# Designing an antibody Fv against an actinomycete acetyltransferase

The target, an acetyltransferase from Actinomycetes: MAEKSWQLRQDDRLVGTLTLEEIDMFWSDCRFEPAPAWDDLRPLFAASRDAWVRGDEEAALAADEAIHAEGLILVPDEGGDPITDFLIRINGETARFRH

The starting Fv: VH: EVQLVQSGAEVKKPGSSVKVSCKASGGTFSSDYVSWVRQAPGQGLEWMGGINPYDGSTNYAQKFQGRVTITADESTSTAYMELSSLRSEDTAVYYCARVQDGENPRTIWGQGTLVTVSS VL: NFMLTQPHSVSESPGKTVTISCTRSSGSIGRSYLYWYQQRPGSAPTTVIYRNTERPSGVPDRFSGSIDSSSNSASLTISGLKTEDEADYYCQSIDDFLKSVVFGGGTKLTVL

This is the structural model for those sequences.
């Protein structure tokens, strides 16, 4: 099966690339390769992960909303329509998303 | 520790509907996919459908399309499954389940709800 | 659209090792994570393997999962069998194309 990948972008800036490794309950679990623009977003994703890990539901939902508000899109490398409405988690060199 | 607590057993007549609830406590709910799985007496596990409580998006198994409706209420951390036009073949234990996110993810199952359809 | 096929039953003696297979009918077994559940009579299923090979905390290390791409199958291996391991075992995966969950038919493990 061909390796599937996306560019995570904010406006015209490349945040990083996602390469599909596994499907888990409709999540696409990916290898994440950051680009320089990722540094601007890293603290937001770290806050999201920390809230989820400690079970702080209110903070976790707020962090997910904040990430969604950043206007991120996933552009398929093989072509096709960008994905614009999705949940995404990024931790180090791994990411997962769901739409 | 996350727990899924389901509503109690029901006895229903053919042609009626049943709505089973599944309440999450002790963890996060709204980003984790919630599945509904049933098991008829002596049979295996059968997936019916599921919902992402964050955006309300649903997926239904083709067999149940048109008869099952799955919803979620984030404010109460509760998911619901409603099955209509009940038949005797719908007698089963109905489970809700979700994958717990974290360092040691695993599927957490509700205790099950027996629905008996008496003809 | 794919099926997961398990043997209907397996049996083995205490202290021995048993392997339960789960074969995917179409598409690669490695495309989606594979879970294994244990279900004792009258109880809800519990996870014994997640993400192909991982054990949740509290599951003994004598439970192990593996994937074999050449046979397009997954395996649950239980070593040092105990009478408490007598249960039904289900594998589960995801059909990402149809956006559906697929369970294997289940395997009854008898420990004699």
């Amino acid at each position: 099966m061909a390796e599937k990948s996306w560019q995570l972008r904010q406006d015209d800036r490349l945040v990083g690339t996602l390469t599909l490794e596994e499907i888990d309950m409709f999540w696409s679990d990916c290898r994440f390769e950051p680009a320089p623009a990722w540094d601007d977003l890293r603290p937001l994703f770290a806050a999201s992960r920390d809230a989820w890990v400690r079970g702080d539901e209110e903070a976790a939902l707020a962090a997910d909303e904040a990430i969604h508000a950043e206007g991120l899109i996933l552009v398929p490398d093989e072509g096709g329509d960008p994905i614009t409405d999705f949940l995404i988690r990024i931790n180090g060199e791994t990411a997962r998303f769901r739409h | 520790e996350v727990q899924l607590v389901q509503s109690g057993a029901e006895v229903k007549k053919p042609g009626s509907s049943v709505k089973v609830s599944c309440k999450a406590s002790g963890g996060t709910f709204s980003s984790d996919y919630v599945s509904w799985v049933r098991q008829a007496p002596g049979q295996g596990l059968e997936w019916m459908g599921g919902i992402n409580p964050y955006d309300g998006s649903t997926n239904y198994a083709q067999k149940f399309q048109g008869r099952v409706t799955i919803t979620a209420d984030e404010s109460t951390s509760t998911a619901y499954m409603e099955l209509s036009s009940l038949r005797s073949e719908d007698t089963a234990v109905y489970y809700c389940a979700r994958v717990q996110d974290g360092e040691n993810p695993r599927t957490i199952w509700g205790q099950g709800t027996l629905v008996t359809v008496s003809s | 659209n794919f099926m997961l096929t398990q043997p209907h039953s397996v049996s083995e003696s205490p202290g021995k090792t048993v392997t339960i297979s789960c074969t995917r009918s179409s598409g690669s077994i490695g495309r989606s994570y594979l879970y294994w559940y244990q279900q004792r009579p009258g109880s809800a299923p519990t996870t014994v393997i997640y993400r192909n090979t991982e054990r949740p905390s509290g599951v003994p290390d004598r439970f192990s999962g593996s994937i074999d791409s050449s046979s397009n199958s997954a395996s649950l291996t239980i070593s040092g069998l105990k009478t408490e391991d007598e249960a039904d075992y289900y594998c589960q995966s995801i059909d990402d194309f149809l956006k559906s969950v697929v369970f294997g038919g289940g395997t009854k493990l008898t420990v004699l």

The site spans helices, strands and loops. It mixes hydrophobic side chains, such as Ile23, Phe26, Trp52 and Leu87, with charged ones, such as Asp24, Glu65, Arg89 and Arg98.

Binder residues are marked HC (heavy chain) or LC (light chain), and unmarked residues belong to the target. Numbering runs sequentially along each chain. All structures are predicted, and every outcome comes from comparing computed interfaces, with nothing measured. Each mutant is made from, and judged against, the best design so far, called the working design.

## The heavy chain's first and second loops

How does HC Asp55→Phe, in CDR-H2, compare with the starting Fv?

Result: It scores far above the start and becomes the working design. The starting Fv cannot be placed reliably on the target, whereas HC Phe55 settles against His68, Asp85, Phe86 and Leu87. An aromatic ring plausibly suits this partly hydrophobic patch better than a carboxylate, which is costly to bury and could repel Asp85.

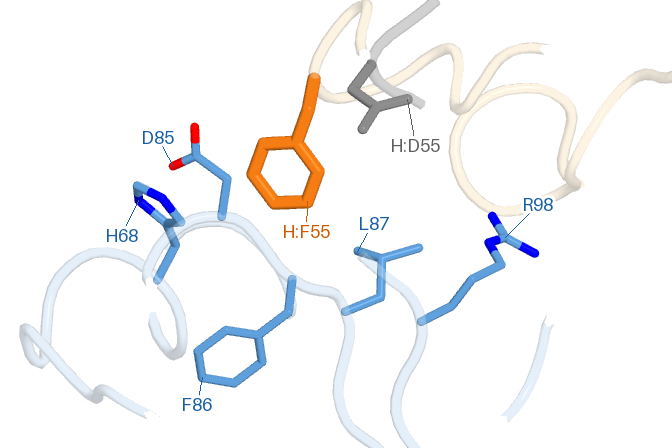
HC Asp55→Phe, with the old side chain in gray, the new one in orange, and target residues including His68, Asp85, Phe86 and Leu87 in blue. Throughout, dashed lines are the polar contacts of just the one model drawn; the text goes by what most predictions agree on, which may be fewer bonds.

What does HC Ser31→Thr do in CDR-H1?

Result: The mutant scores above the working design and replaces it. The backbone hydrogen bond to Arg98 persists, while the residue's packing shifts from Trp52 to Asp64 and Leu87. HC Thr28 also gains contact with Glu57. The added methyl group may help fill space beside Leu87.

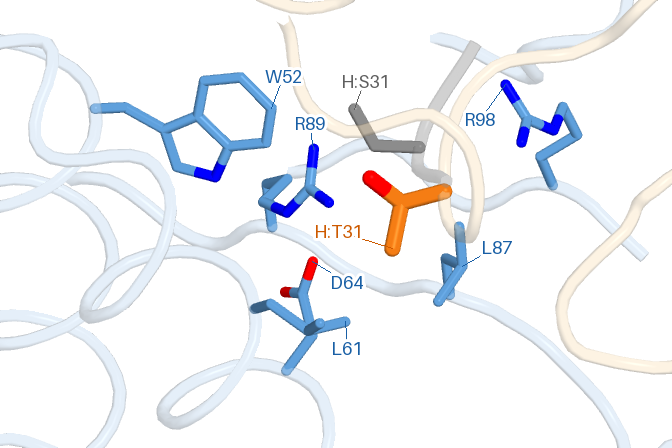
HC Ser31→Thr among Trp52, Asp64, Leu87 and Arg98.

How does HC Tyr33→Gln fare in the same loop?

Result: It scores far below the working design. The tyrosine lies against Phe26 and Arg98; glutamine still meets Phe26 but trades the Arg98 packing for a hydrogen bond. Despite new contacts nearby, HC Tyr54 and HC Phe55 lose His68, and HC Gly27 loses its backbone hydrogen bond to Glu57. The broad ring probably helps seat both loops.

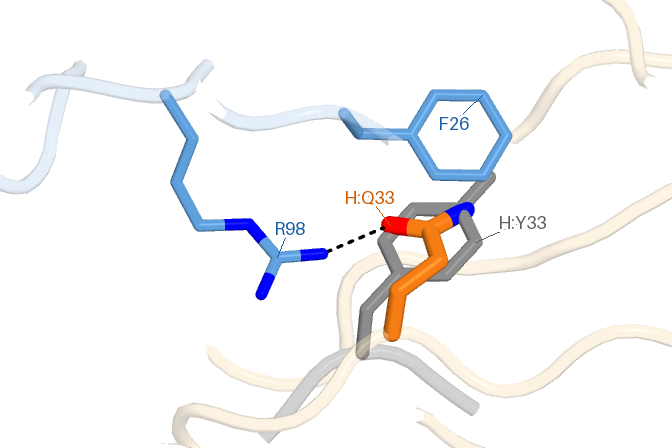
HC Tyr33→Gln beside Phe26 and Arg98.

What happens when CDR-H2 takes a positive charge through HC Phe55→Arg?

Result: This mutant scores far below the working design. Arginine forms a salt bridge with Glu65 and a hydrogen bond to His68, but gives up Phe86 and Leu87, and the HC Gly27 bond to Glu57 disappears. With both aspartate and arginine trailing phenylalanine, hydrophobic packing appears to matter more here than charge pairing.

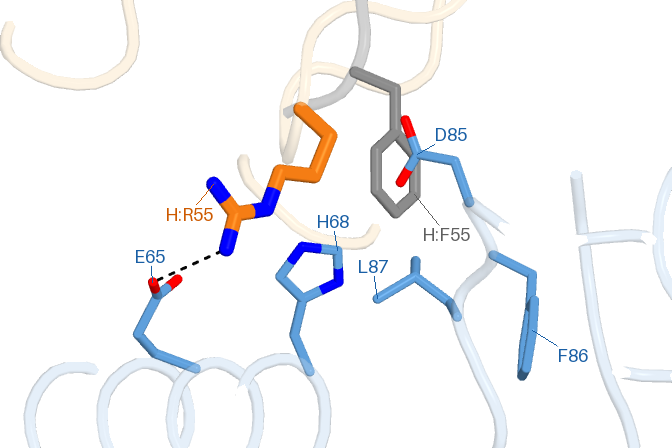
HC Phe55→Arg with Glu65, His68, Phe86 and Leu87.

What follows from giving CDR-H1 an extra side chain with HC Gly27→Asn?

Result: Asparagine scores below glycine. It preserves the backbone hydrogen bond to Glu57 and adds packing against that residue, so the contacts do not explain the decline. The loop may benefit from glycine's conformational freedom.

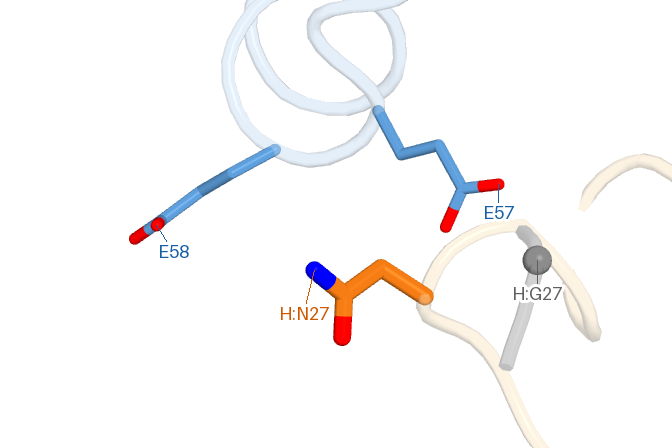
HC Gly27→Asn near Glu57 and Glu58, with the old binder superimposed on the new pose.

## The light chain and CDR-H3

Where does LC Arg31→Asn, in CDR-L1, leave the design?

Result: It scores about level with the working design and is not kept. LC Arg31 makes a main-chain hydrogen bond with the backbone of Ile23, whereas asparagine only grazes Glu22 and Ile23. New backbone hydrogen bonds from LC Ser32 and LC Tyr33 to Glu22 may compensate.

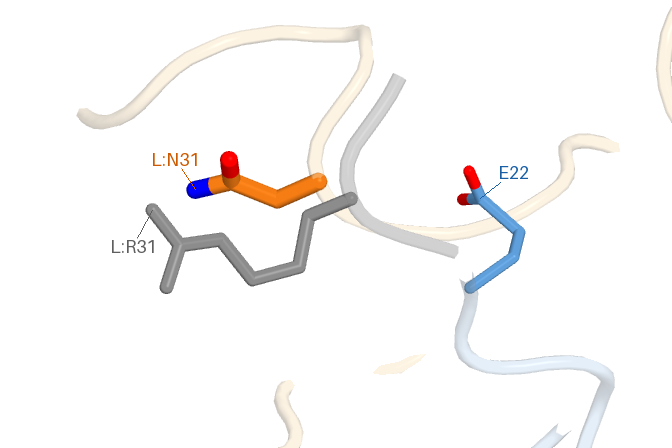
LC Arg31→Asn next to Glu22.

What is the joint effect of HC Asp101→Met in CDR-H3 with LC Arg31→Asn and LC Tyr33→Asn in CDR-L1?

Result: Together they score far below the working design. Methionine stays against Trp27 but loses the aspartate's contact with Trp52 and its salt bridges to Arg89 and Arg96. LC Asn31 only brushes Ile23. LC Asn33 keeps the backbone bond with Ile23 and adds a hydrogen bond to Asp24, but leaves Glu22. The lost salt bridges are a plausible cause, though the combination cannot establish that.

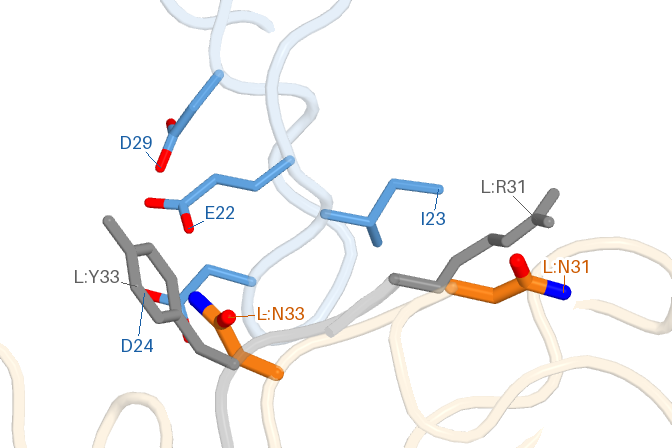
LC Tyr33→Asn and LC Arg31→Asn along Glu22, Ile23 and Asp24.

How does CDR-L1 respond to LC Ser32→His?

Result: The mutant scores below the working design. Either residue rests on Ile23, and HC Tyr54 gains contact with Leu87, so no lost interaction accounts for the outcome. The bulkier ring may be awkward to accommodate beside the strand.

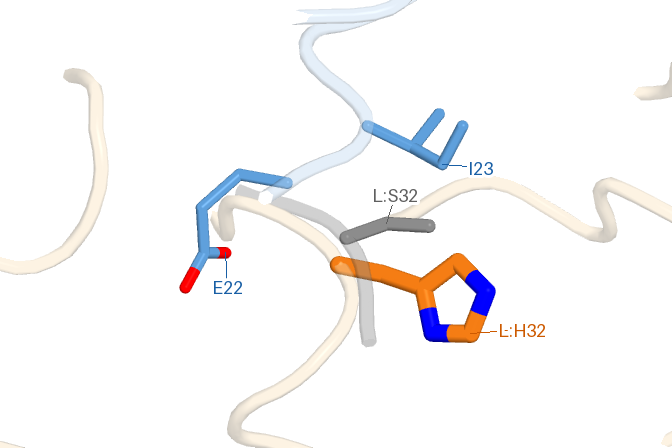
LC Ser32→His beside Glu22 and Ile23.

What about LC Asp96→Tyr, in CDR-L3?

Result: Tyrosine scores below aspartate. Both touch Ile23, and the mutant even adds a hydrogen bond from LC Lys99 to His99. The contacts leave the reason open, although removing a negative charge near Lys4 could contribute.

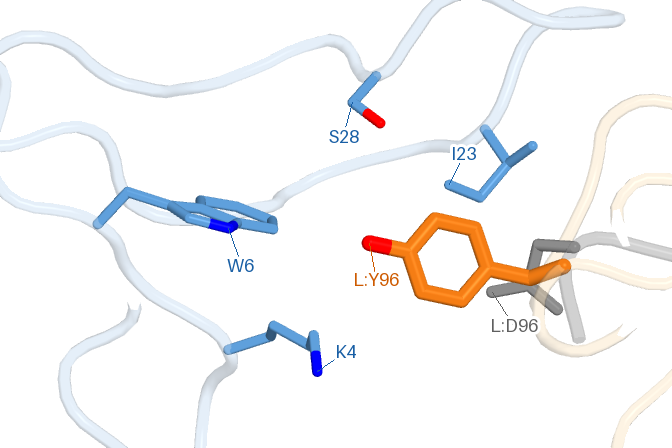
LC Asp96→Tyr with Lys4, Trp6, Ile23 and Ser28.

How do HC Gly102→Glu in CDR-H3, LC Ser32→Ala in CDR-L1 and LC Arg51→Lys in CDR-L2 perform together?

Result: The combination scores far below the working design. HC position 102 still hardly reaches Arg96, and LC position 32 still meets Ile23. LC Lys51 touches Asp24 without arginine's salt bridge, and remains near the positive Arg96. Meanwhile, HC Asp101 loses its bridge to Arg96 and sits close to the negative Asp64. Poorer charge matching is a reasonable inference, but no single mutation can be blamed.

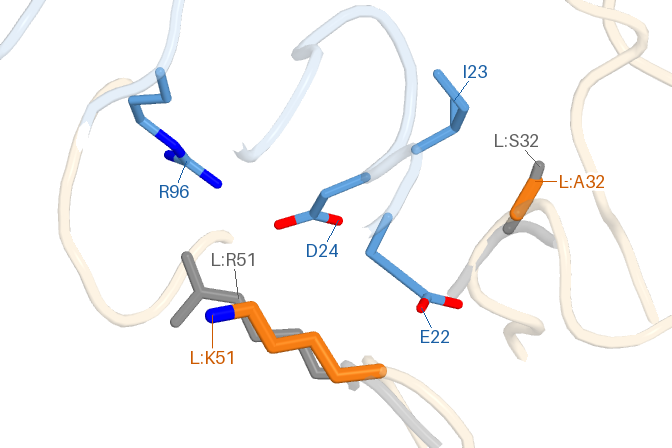
LC Arg51→Lys and LC Ser32→Ala with Ile23, Asp24 and Arg96.

## The helical face and the Ile23 strand

What comes of removing a hydroxyl from CDR-H2 with HC Tyr54→Phe?

Result: Phenylalanine scores above tyrosine, and this mutant becomes the working design. The ring retains Glu65 and His68 and now also reaches Leu61, Asp64 and Leu87. Without a hydroxyl that needs water or a bonding partner, it can presumably nestle closer to the leucines.

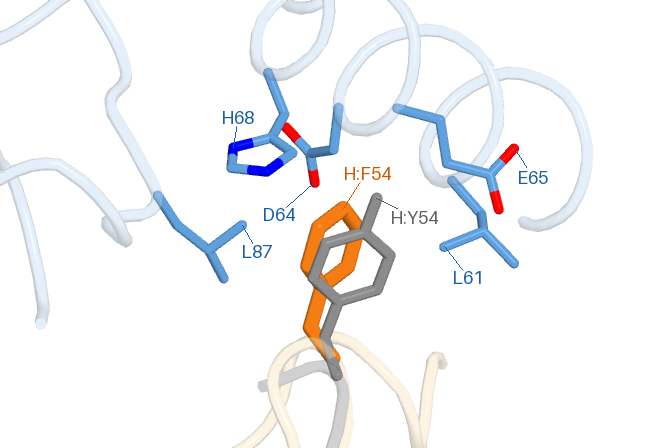
HC Tyr54→Phe among Leu61, Asp64, Glu65, His68 and Leu87.

How does a branched side chain, LC Ser32→Val, fare in CDR-L1?

Result: It scores on a par with the working design, so serine stays. Valine lies against Ile23 just as serine does. Given the histidine result, this position seems to accept compact side chains more readily than a ring.

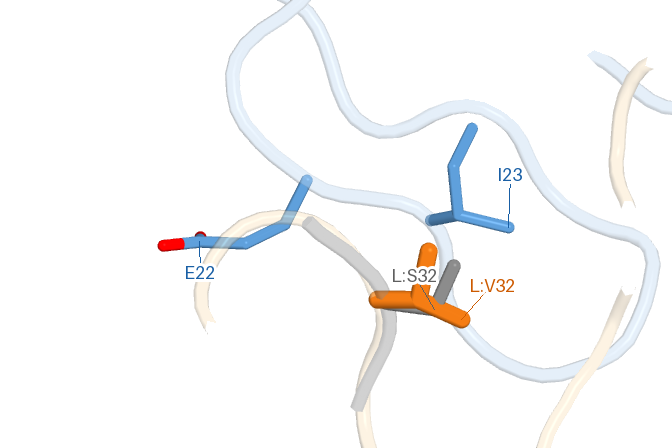
LC Ser32→Val beside Glu22 and Ile23.

What happens next door with LC Tyr33→Ala?

Result: The mutant scores about the same as the working design, and tyrosine is retained. Alanine loses the packing against Glu22 but preserves the Asp24 contact and the backbone bond with Ile23. Elsewhere, LC Asn52 gains a hydrogen bond to Glu22, and LC Arg31 approaches the similarly charged Lys4. The main chain appears to matter more than the ring at this position.

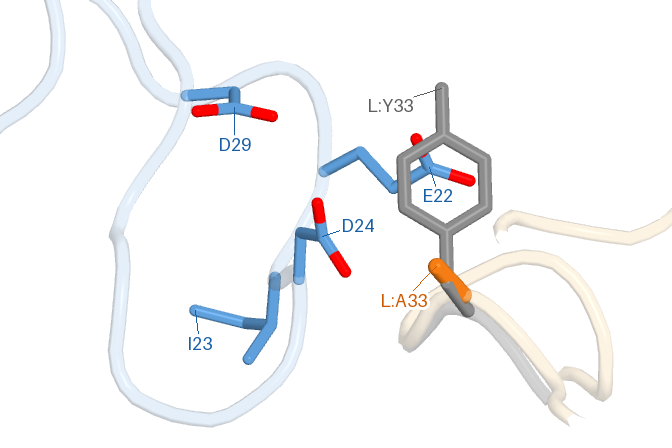
LC Tyr33→Ala along Glu22, Ile23 and Asp24.

With HC Phe54 in place, what does the CDR-H1 reversion HC Thr31→Ser do?

Result: Serine scores roughly even with threonine, which stays in the working design. Serine keeps the backbone bond to Arg98, hydrogen-bonds to Asp64 and exchanges Leu87 for Trp52, while HC Phe54 loses Leu61. Threonine's earlier advantage seems to depend on its surroundings, perhaps because HC Phe54 now also covers Leu87.

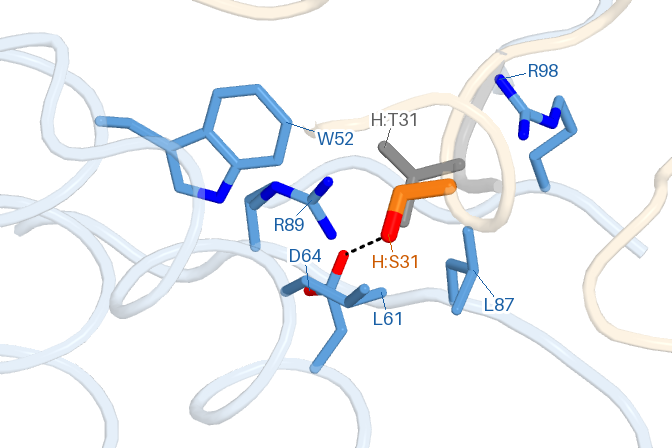
HC Thr31→Ser among Trp52, Leu61, Asp64, Leu87 and Arg98.

## Loops across both chains

What is the effect of combining HC Phe55→Arg in CDR-H2, HC Asp101→Leu in CDR-H3 and LC Gly30→Arg in CDR-L1?

Result: This mutant scores far below the working design, and its placement is too uncertain to read new contacts. It removes the ring that meets Phe86 and Leu87, along with the carboxylate that pairs with Arg89 and Arg96; LC Gly30 only skims Glu22. HC Phe55→Arg is damaging alone and probably contributes, but the other mutations' shares are unknown.

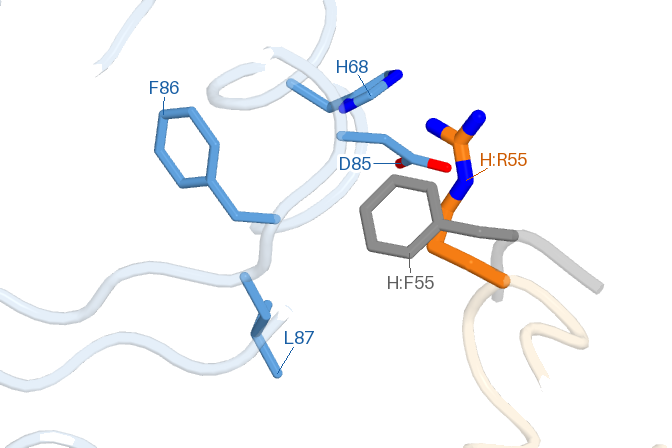
HC Phe55→Arg with His68, Asp85, Phe86 and Leu87.

How does the design fare with HC Thr28→Val in CDR-H1, HC Pro105→Arg in CDR-H3 and LC Val101→Met in CDR-L3?

Result: The mutant scores above the working design, and all three mutations are kept. HC Val28 adds Leu61 to threonine's contacts with Trp52 and Glu57. Where proline scarcely reaches Asp24, HC Arg105 forms a salt bridge, albeit near the positive Arg96. LC Met101 rests on Phe26, as valine does. HC Asp32 also gains a backbone hydrogen bond to Arg98, and LC Asp96 a salt bridge with Lys4. Both packing and charge pairing may help, but the credit belongs to the set.

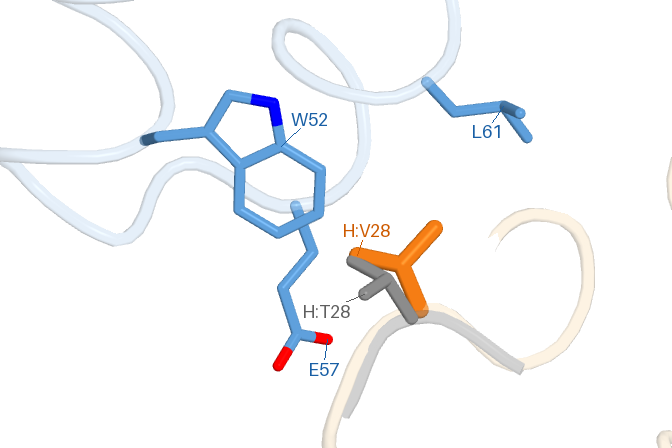
HC Thr28→Val against Trp52, Glu57 and Leu61.

## The whole interface

The best design carries HC Thr28→Val, HC Ser31→Thr, HC Tyr54→Phe, HC Asp55→Phe, HC Pro105→Arg and LC Val101→Met. It scores far above the start, and its interface is predicted with confidence.

Its sequence: VH: EVQLVQSGAEVKKPGSSVKVSCKASGGVFSTDYVSWVRQAPGQGLEWMGGINPFFGSTNYAQKFQGRVTITADESTSTAYMELSSLRSEDTAVYYCARVQDGENRRTIWGQGTLVTVSS VL: NFMLTQPHSVSESPGKTVTISCTRSSGSIGRSYLYWYQQRPGSAPTTVIYRNTERPSGVPDRFSGSIDSSSNSASLTISGLKTEDEADYYCQSIDDFLKSMVFGGGTKLTVL

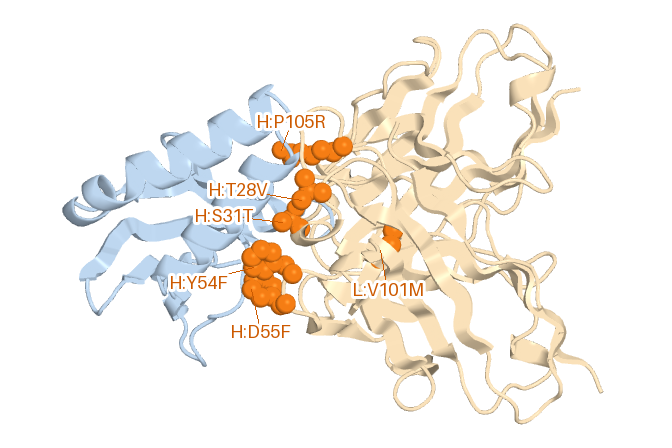
The final complex, with the target in pale blue, the binder in pale orange and side chains that differ from the start as orange spheres.

The predictions most clearly favor aromatic packing from the heavy chain: phenylalanines at HC 54 and HC 55 over the surface formed by Leu61, His68, Phe86 and Leu87, and tyrosine at HC 33 against Phe26 and Arg98. Nearby, they prefer glycine at HC 27 and, once HC Phe54 is present, accept threonine or serine at HC 31.

The favored design also pairs charges: HC Asp101 with Arg89, HC Arg105 and LC Arg51 with Asp24, and LC Asp96 with Lys4. Support for these is less direct, since most were changed only in combinations. CDR-L1 holds the Ile23 backbone and tolerates several side-chain changes, while LC Ile94 and LC Met101 supply hydrophobic contact around Phe26.

The predictions argue against aspartate or arginine at HC 55, glutamine at HC 33, asparagine at HC 27, histidine at LC 32 and tyrosine at LC 96, and they suggest caution in removing the charge at HC 101. Above all, they favor keeping the rings at HC 33 and HC 55, even when a replacement offers a new hydrogen bond or salt bridge.